Mutations in a nanobody directed at a Shimia DUF5333 family protein

The starting design is a 126-residue nanobody that sits against a mostly helical surface of its target, a DUF5333 family protein from unclassified Shimia. Nothing here is measured: every structure and every effect on binding is a computed prediction.

Target sequence: MKLRFVFAVGLGVVSIGSPALAQSKYDVFVGQYMAAAHVVTNCDEFTVSSAQEAGTIAKTQEGLRRQKVLKSLFYGKTAWLNAQGDSTLSERGVDPKNTKKICRFGRAVVGTDDAIGRFLGKK

Starting design: QVQLQESGGGLVQAGGSLRLSCAASERLSSFEAVGWFRQGPGKEREFAAAILTSDGTTYYADSVKGRFTISRDNDKNTVYLQMNSLKPDDTAVYYCAAIRKNAFMIGTSTEFYDYWGQGTQVTVSS

In silico complex, binder last:
Amino acid sequence: MKLRFVFAVGLGVVSIGSPALAQSKYDVFVGQYMAAAHVVTNCDEFTVSSAQEAGTIAKTQEGLRRQKVLKSLFYGKTAWLNAQGDSTLSERGVDPKNTKKICRFGRAVVGTDDAIGRFLGKK
Amino acid sequence: QVQLQESGGGLVQAGGSLRLSCAASERLSSFEAVGWFRQGPGKEREFAAAILTSDGTTYYADSVKGRFTISRDNDKNTVYLQMNSLKPDDTAVYYCAAIRKNAFMIGTSTEFYDYWGQGTQVTVSS
Repeated sequence: MKLRFVFAVGLGVVSIGSPALAQSKYDVFVGQYMAAAHVVTNCDEFTVSSAQEAGTIAKTQEGLRRQKVLKSLFYGKTAWLNAQGDSTLSERGVDPKNTKKICRFGRAVVGTDDAIGRFLGKK
Repeated sequence: QVQLQESGGGLVQAGGSLRLSCAASERLSSFEAVGWFRQGPGKEREFAAAILTSDGTTYYADSVKGRFTISRDNDKNTVYLQMNSLKPDDTAVYYCAAIRKNAFMIGTSTEFYDYWGQGTQVTVSS
């Protein structure tokens, strides 16, 4: 490791890498939401929470400030938002370019209290 | 079909004020957000302001913050843009735009907005 962030909570070892480490709780939450959005984009069988519903979930389930989450979603660059979602899926072992695996993941977590699955519904 | 109709544009002296209206053909709660974009001469269409329908949260471009105020009247299905301390650089066609209900994409990019008005011209003379 050279000095850089460790992005995943629970990793005790930084592989070849670096830190300014702490993803904010807000960035983590946004990534989880954008991962769910990516599932819906790839899999027609799901629905995803609206941006306003995600803000409510952030407040009620994570104690995050609704306005700060909504600000990130509103002002966030599309490429950055998509990257947060892709990274979140990758950390779960889901290749964000593999539709079959994405849909399988969606089916495994929909209707549960999973950090991504909580944003998904079945059509 | 969803229709958005802007009104209130015109010619105004620098330092003056103008209020734009955007009348929607549906209840505002049928949208996730309603906002204003503007296109100055030779420029691309750019974000000016938006309001979220769920709780009335407002967002502004830095170039208008403190001078423009977006508001709504749900009973009239209308969104307003109060423009104060107008500058010649505010000269543009102003477009009302809305994001469909339950969208997960909100923001300042034109691609997020599903419905557009035809625009109203605002001209600020020096």

Residues are numbered sequentially along each chain, not by an antibody scheme. The binder's Phe47, Ala50, Tyr59, Ile106 and Thr108 gather around target Phe74. In CDR2, Ser54, Asp55 and Thr57 meet a polar patch formed by target Gln52, Arg66 and Gln67, while Glu32 of CDR1 hydrogen-bonds to the Gln52 backbone. In CDR3, Ala103 forms a backbone-to-backbone hydrogen bond with target Ala51, and Phe104 rests on target Ala37 and Val48. All mutations are in the binder. Each variant is compared with its parent, the best design so far, which is initially the starting design.

(1) Arginine in place of Glu32, with threonine in place of Asn102, is predicted to diminish binding sharply. In the parent, Glu32 bonds to the backbone of target Gln52, and Asn102 only grazes target Ser50. Arginine reverses the charge and lengthens the side chain, but the variant cannot be placed reliably on the target, so the cause is uncertain.

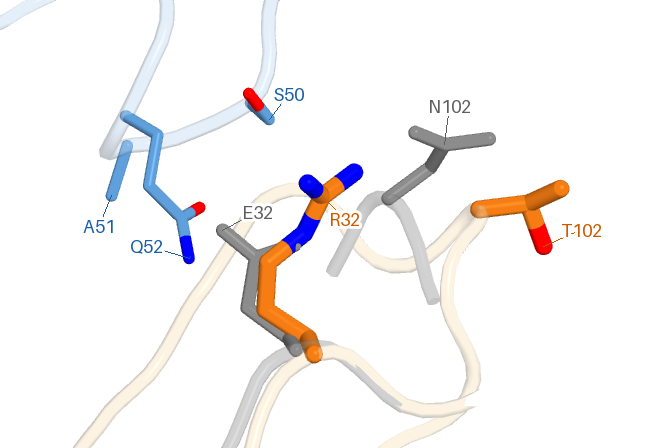
Arginine in place of Glu32 and threonine in place of Asn102 near target Ser50 and Gln52, with old side chains gray, new ones orange and target residues blue. Dashes in these pictures mark polar contacts in a single prediction; a bond that most other predictions lack is treated as absent in the text.

(2) With valine in place of Leu52 and tyrosine in place of Asp55, predicted binding is reduced. Tyrosine still hydrogen-bonds to target Arg66 and lies against it, but a neutral ring cannot reproduce the aspartate's salt bridge. Binder Thr57 also loses its hydrogen bond to target Gln67. These polar losses plausibly matter more than binder position 52, where both residues make only marginal contact.

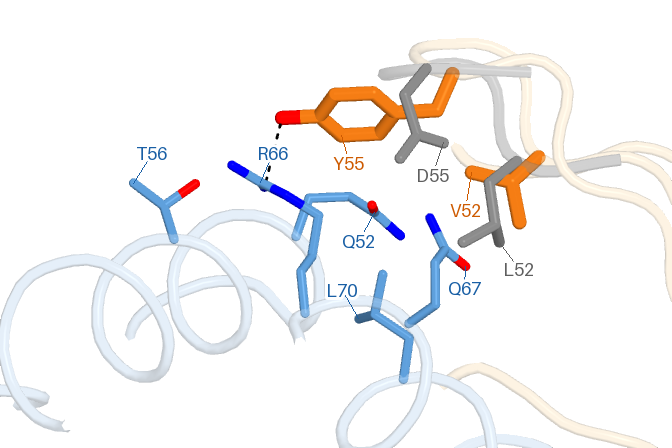
Tyrosine in place of Asp55 and valine in place of Leu52, with target Gln52, Arg66, Gln67 and Leu70.

(3) A variant with tyrosine in place of Glu32, leucine in place of Phe104 and histidine in place of Glu111 is predicted to bind far more weakly. It removes both the carboxylate that bonds to target Gln52 and the ring that covers target Ala37 and Val48; Glu111 merely brushes target Thr78. No dependable complex emerges to separate these effects.

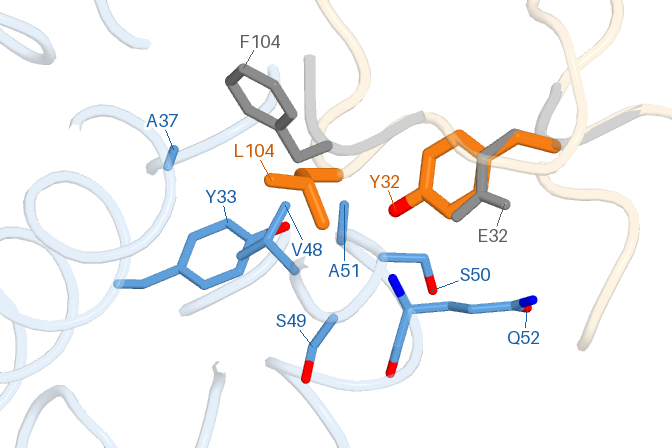
Leucine in place of Phe104 and tyrosine in place of Glu32, laid onto the parent's pose beside target Ala37, Val48 and Gln52.

(4) Valine in place of Glu32, glutamine in place of Lys101 and methionine in place of Thr108 are together predicted to be very harmful. Valine touches target Gln52 but cannot keep the hydrogen bond, and binder Ala103 loses its backbone bond to target Ala51. Methionine reaches target Tyr75 as well as Phe74, while position 101 has no lasting contact. The added packing apparently fails to offset the disruption around target Ala51 and Gln52.

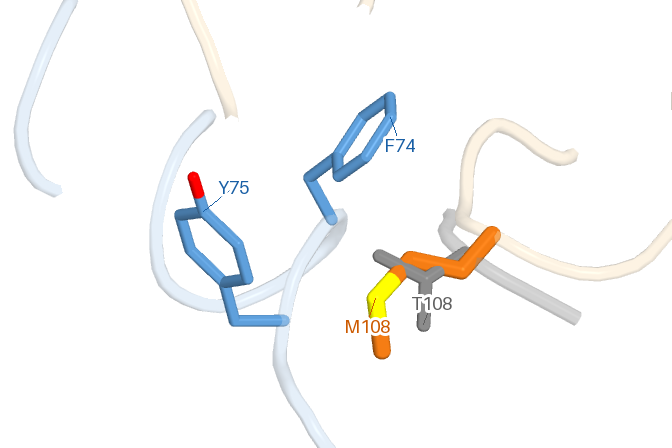
Methionine in place of Thr108, with target Phe74 and Tyr75.

(5) With arginine in place of Glu32, glycine in place of Ser54 and isoleucine in place of Thr57, predicted binding is greatly reduced. The original side chains hydrogen-bond across target Gln52, Arg66 and Gln67. Replacing them all at once may leave this polar patch poorly matched, although the variant's binding position is too uncertain to confirm that.

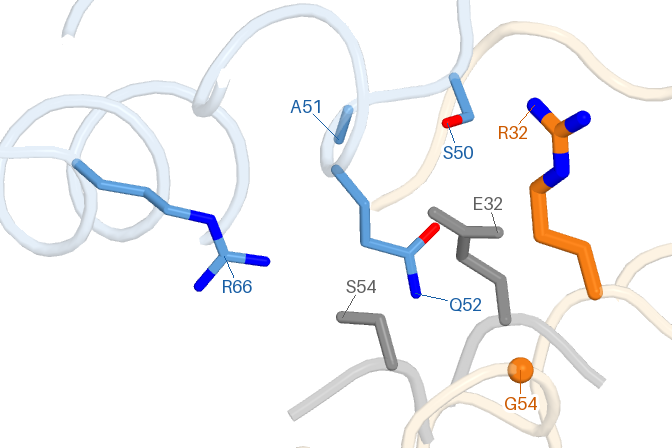
Arginine in place of Glu32 and glycine in place of Ser54, near target Gln52 and Arg66.

(6) Isoleucine in place of Thr57, paired with tyrosine in place of Phe112, is predicted to boost binding. Phe112 hardly reaches target Thr78, whereas tyrosine, with its added hydroxyl, hydrogen-bonds to it. Isoleucine gives up the hydrogen bond to target Gln67 but stays packed there, and binder Tyr59 gains contact with target Lys71. Either mutation could be responsible, and both pass into the new parent.

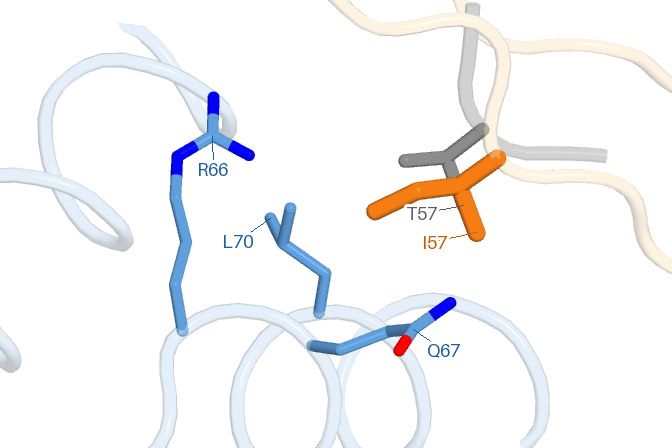
Isoleucine in place of Thr57, with target Arg66, Gln67 and Leu70.

(7) Glutamine in place of Glu32 and phenylalanine in place of Gly107 are predicted to diminish binding severely. The parent's Glu32 packs and hydrogen-bonds at target Gln52, and Gly107 lies at the edge of target Phe74. A large ring may not fit where glycine sits, but without a trustworthy model of the complex this remains conjecture.

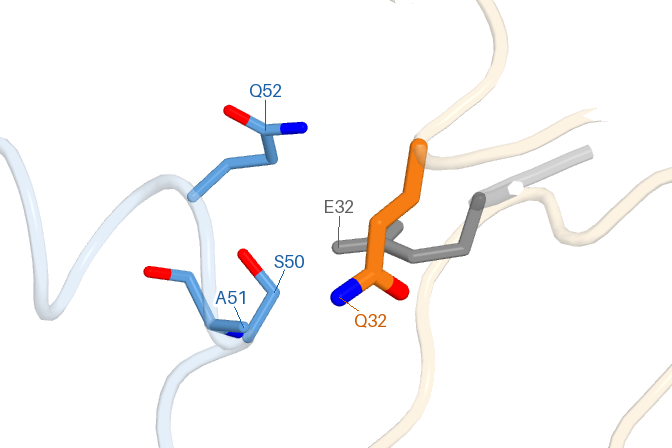
Glutamine in place of Glu32, beside target Ser50, Ala51 and Gln52.

(8) With alanine in place of Phe31, isoleucine in place of Ala33 and asparagine in place of Asp114, predicted binding is improved. Isoleucine reaches target Phe74, which the short alanine does not, although binder Glu32 loses the bond from its own backbone to target Gln52. Positions 31 and 114 have no persistent contact before or after, so fuller burial of Phe74 is the likeliest explanation, though it is not isolated. This variant becomes the parent.

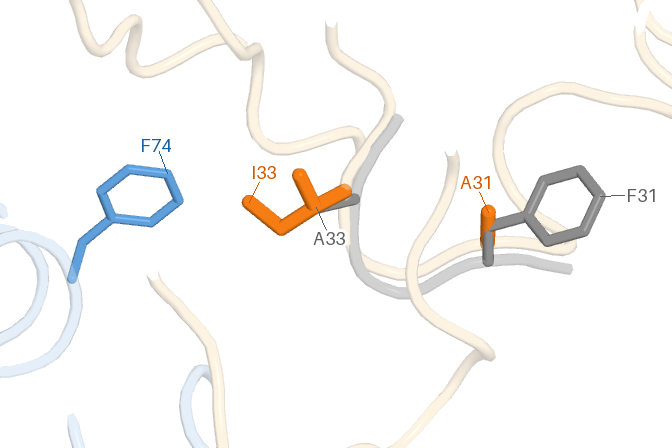
Isoleucine in place of Ala33 and alanine in place of Phe31, with target Phe74.

(9) Phenylalanine in place of Ile106 and threonine in place of Gly107 are predicted to be strongly harmful. Ile106 fits among target Ala51, Leu73 and Phe74, with Gly107 alongside. Enlarging both residues may crowd this part of the interface, and the variant finds no well-defined position on the target.

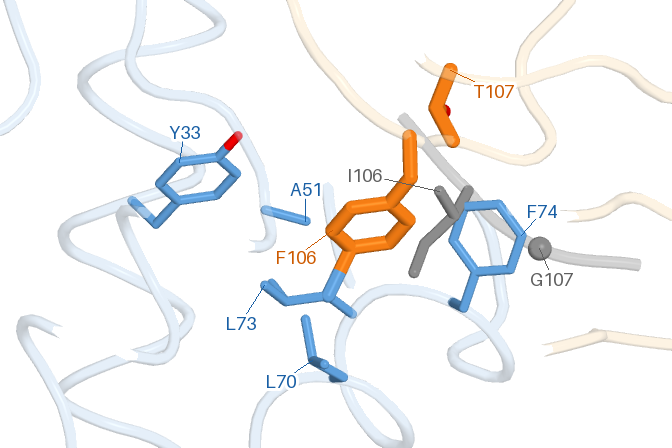
Phenylalanine in place of Ile106 and threonine in place of Gly107, among target Ala51, Leu73 and Phe74.

(10) Carrying aspartate in place of Gly107 and phenylalanine in place of Tyr113, the nanobody is predicted to bind much more weakly. Both original residues only skim target Phe74, and the new contacts cannot be assigned. A charge beside that nonpolar ring could be costly, as could losing glycine's backbone freedom.

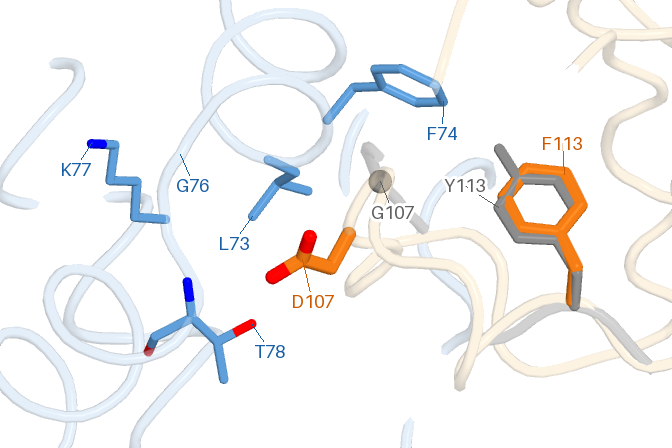
Aspartate in place of Gly107 and phenylalanine in place of Tyr113, laid onto the parent's pose near target Phe74 and Thr78.

(11) Alanine in place of Ile33, threonine in place of Ile57 and serine in place of Arg100 are predicted to diminish binding. Position 33 no longer reaches target Phe74, threonine restores the hydrogen bond to target Gln67, and position 100 remains without stable contact. Binder Leu52 and Thr108 gain packing on target Gln52 and Tyr75, respectively, but this seemingly does not repay the loss at Phe74.

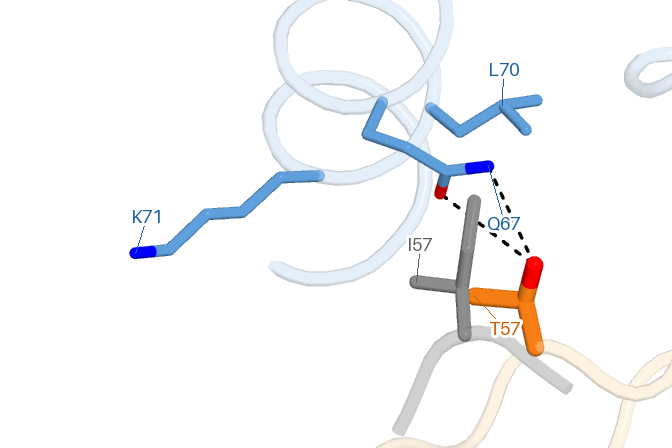
Threonine in place of Ile57, with target Gln67, Leu70 and Lys71.

(12) With tyrosine in place of Phe104 and leucine in place of Ile106, predicted binding is reduced. Tyrosine preserves the packing on target Ala37 and Val48 and the backbone hydrogen bond to target Tyr33. Leucine keeps target Ala51 but loses Leu73 and Phe74. Since leucine and isoleucine are the same size, this suggests that the branching of the side chain matters here.

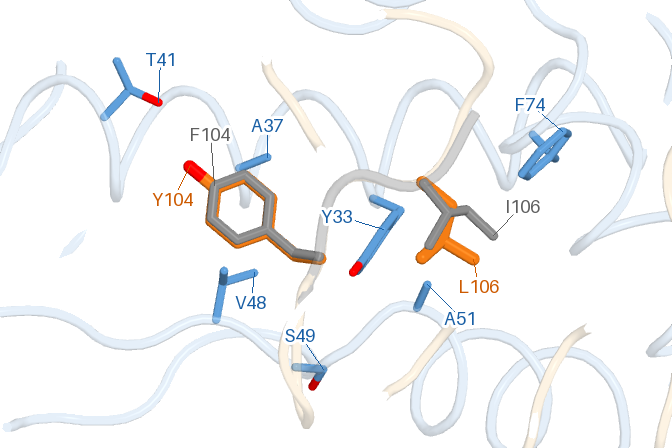
Tyrosine in place of Phe104 and leucine in place of Ile106, with target Ala37, Val48, Ala51 and Phe74.

(13) Threonine in place of Ile57, arginine in place of Met105 and leucine in place of Thr110 leave predicted binding essentially unchanged. Binder Thr57 and Asp55 both gain hydrogen bonds to target Gln67. Arginine trades methionine's packing on target Met34 for a hydrogen bond to target Asn82, and position 110 has no regular partner. The exchanges may be minor or may cancel, and the parent is retained.

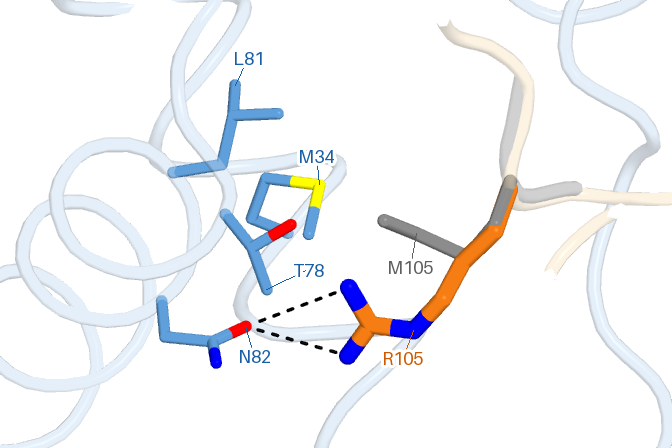
Arginine in place of Met105, near target Met34 and Asn82.

(14) Arginine in place of Ser54 and leucine in place of Phe104 are predicted to be harmful. Position 54 loses its hydrogen bond to target Arg66 and instead leans on target Gln52, as does binder Leu52. Leu104 keeps target Val48 and the backbone bond to target Tyr33 but falls short of Ala37, while binder Tyr59 loses target Lys71. Thinner packing and a positive charge near Arg66 could each contribute.

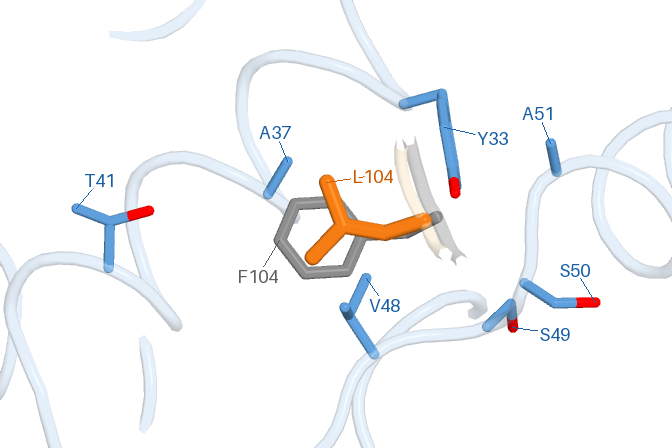
Leucine in place of Phe104, with target Tyr33, Ala37 and Val48.

(15) Valine in place of Ile33 and isoleucine in place of Thr58 are predicted to be harmless, with binding about the same. Valine still meets target Phe74, suggesting that a smaller branched side chain suffices. Position 58 gives up only glancing contacts with target Lys71 and Tyr75. Neither mutation is carried forward.

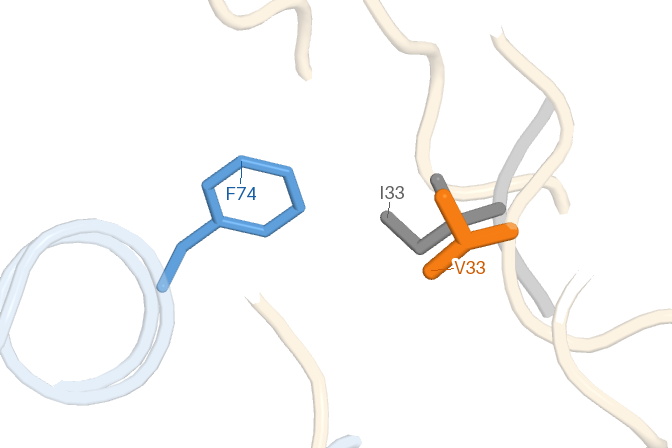
Valine in place of Ile33, beside target Phe74.

(16) With methionine in place of Phe104 and arginine in place of both Gly107 and Tyr113, predicted binding is drastically reduced. The ring on target Ala37 and Val48 is removed, and long, charged side chains replace residues bordering target Phe74. Either change could disturb nonpolar packing, but no reliable bound structure is available to tell.

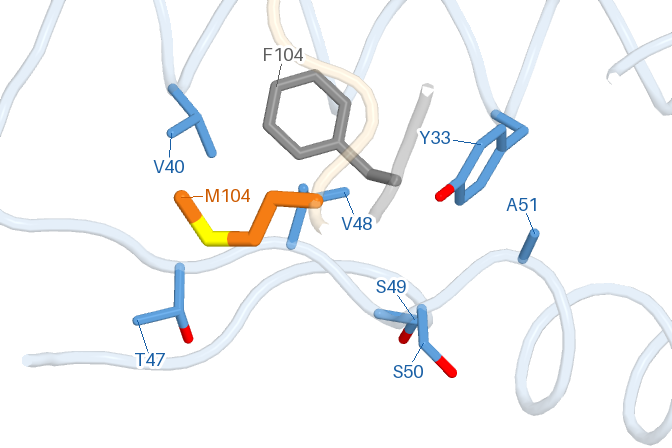
Methionine in place of Phe104, near target Tyr33, Val40 and Val48.

(17) A variant with glycine in place of Glu32 and arginine in place of Met105 is predicted to bind more tightly. Glycine loses the hydrogen bond to target Gln52 and scarcely touches it, while binder Leu52 now packs there. Arginine leaves target Met34 for faint contacts with target Thr41, Thr78 and Asn82. These contacts do not readily explain the gain, but they indicate that the Glu32 hydrogen bond is dispensable in this background. Both mutations are kept.

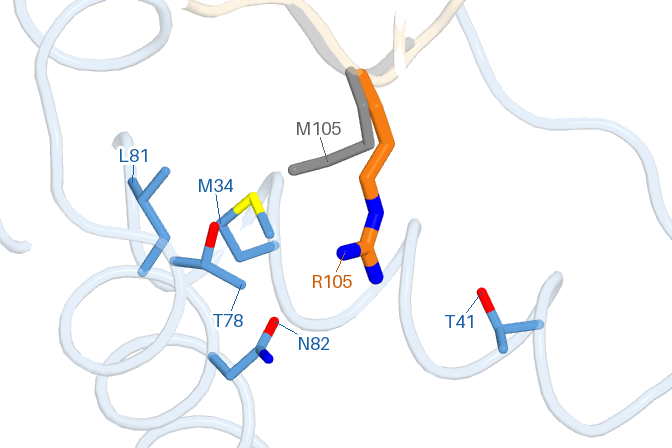
Arginine in place of Met105, with target Met34, Thr41, Thr78 and Asn82.

(18) Arginine in place of Ile106, aspartate in place of Ser109 and glycine in place of Tyr112 are predicted to diminish binding greatly. Arginine puts a charge where isoleucine meets target Ala51, Leu73 and Phe74. Glycine removes the side chain that bonds to target Thr78, which Ser109 only lightly touches. Both are plausible causes, though the variant's placement is unresolved.

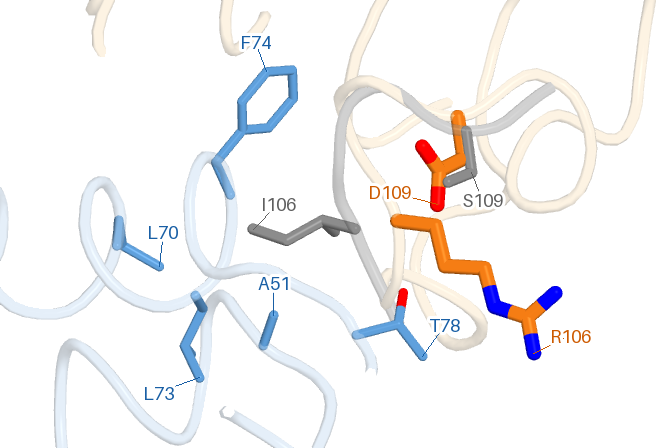
Arginine in place of Ile106 and aspartate in place of Ser109, laid onto the parent's pose near target Leu73, Phe74 and Thr78.

The best design overall is variant 17, which has a confidently modelled interface and is predicted to bind far more tightly than the starting design. It differs from the start by carrying Ala31, Gly32, Ile33, Ile57, Arg105, Tyr112 and Asn114.

Final design: QVQLQESGGGLVQAGGSLRLSCAASERLSSAGIVGWFRQGPGKEREFAAAILTSDGITYYADSVKGRFTISRDNDKNTVYLQMNSLKPDDTAVYYCAAIRKNAFRIGTSTEYYNYWGQGTQVTVSS

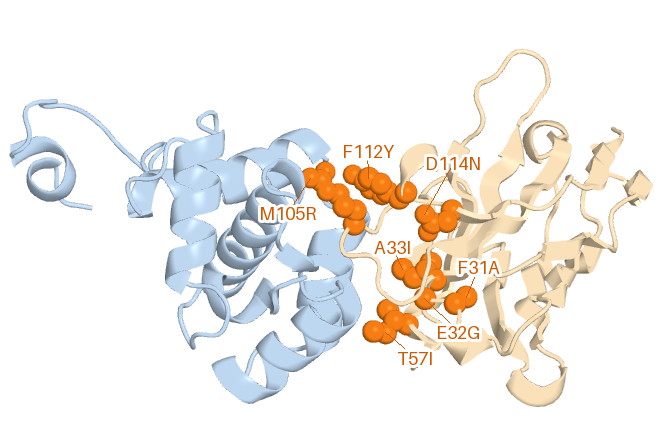
The final complex, with the target pale blue, the binder pale orange and side chains that differ from the start as orange spheres.

The predictions favor, above all, a close-fitting, uncharged enclosure for target Phe74, built from binder Phe47, Ala50, Tyr59, Ile106, Thr108 and an isoleucine or valine at position 33. They also favor an aromatic ring at binder position 104 to span target Ala37 and Val48, next to the CDR3 backbone bonds to target Ala51 and Tyr33. Around this core, the preferred pairings are binder Asp55 with target Arg66, a small polar Ser54 near target Gln52 and Arg66, and binder Tyr112 with target Thr78. Binder position 57 appears to accept threonine or isoleucine, and position 105 methionine or arginine.

The predictions disfavor reshaping or charging binder Ile106, adding a side chain at Gly107, and giving up the Asp55 salt bridge or the ring at position 104. At binder position 32, glutamate and glycine occur in favored designs, whereas arginine, tyrosine, valine and glutamine occur only in variants predicted to bind far more weakly. Because every variant combines mutations, each of these single-position preferences is an inference.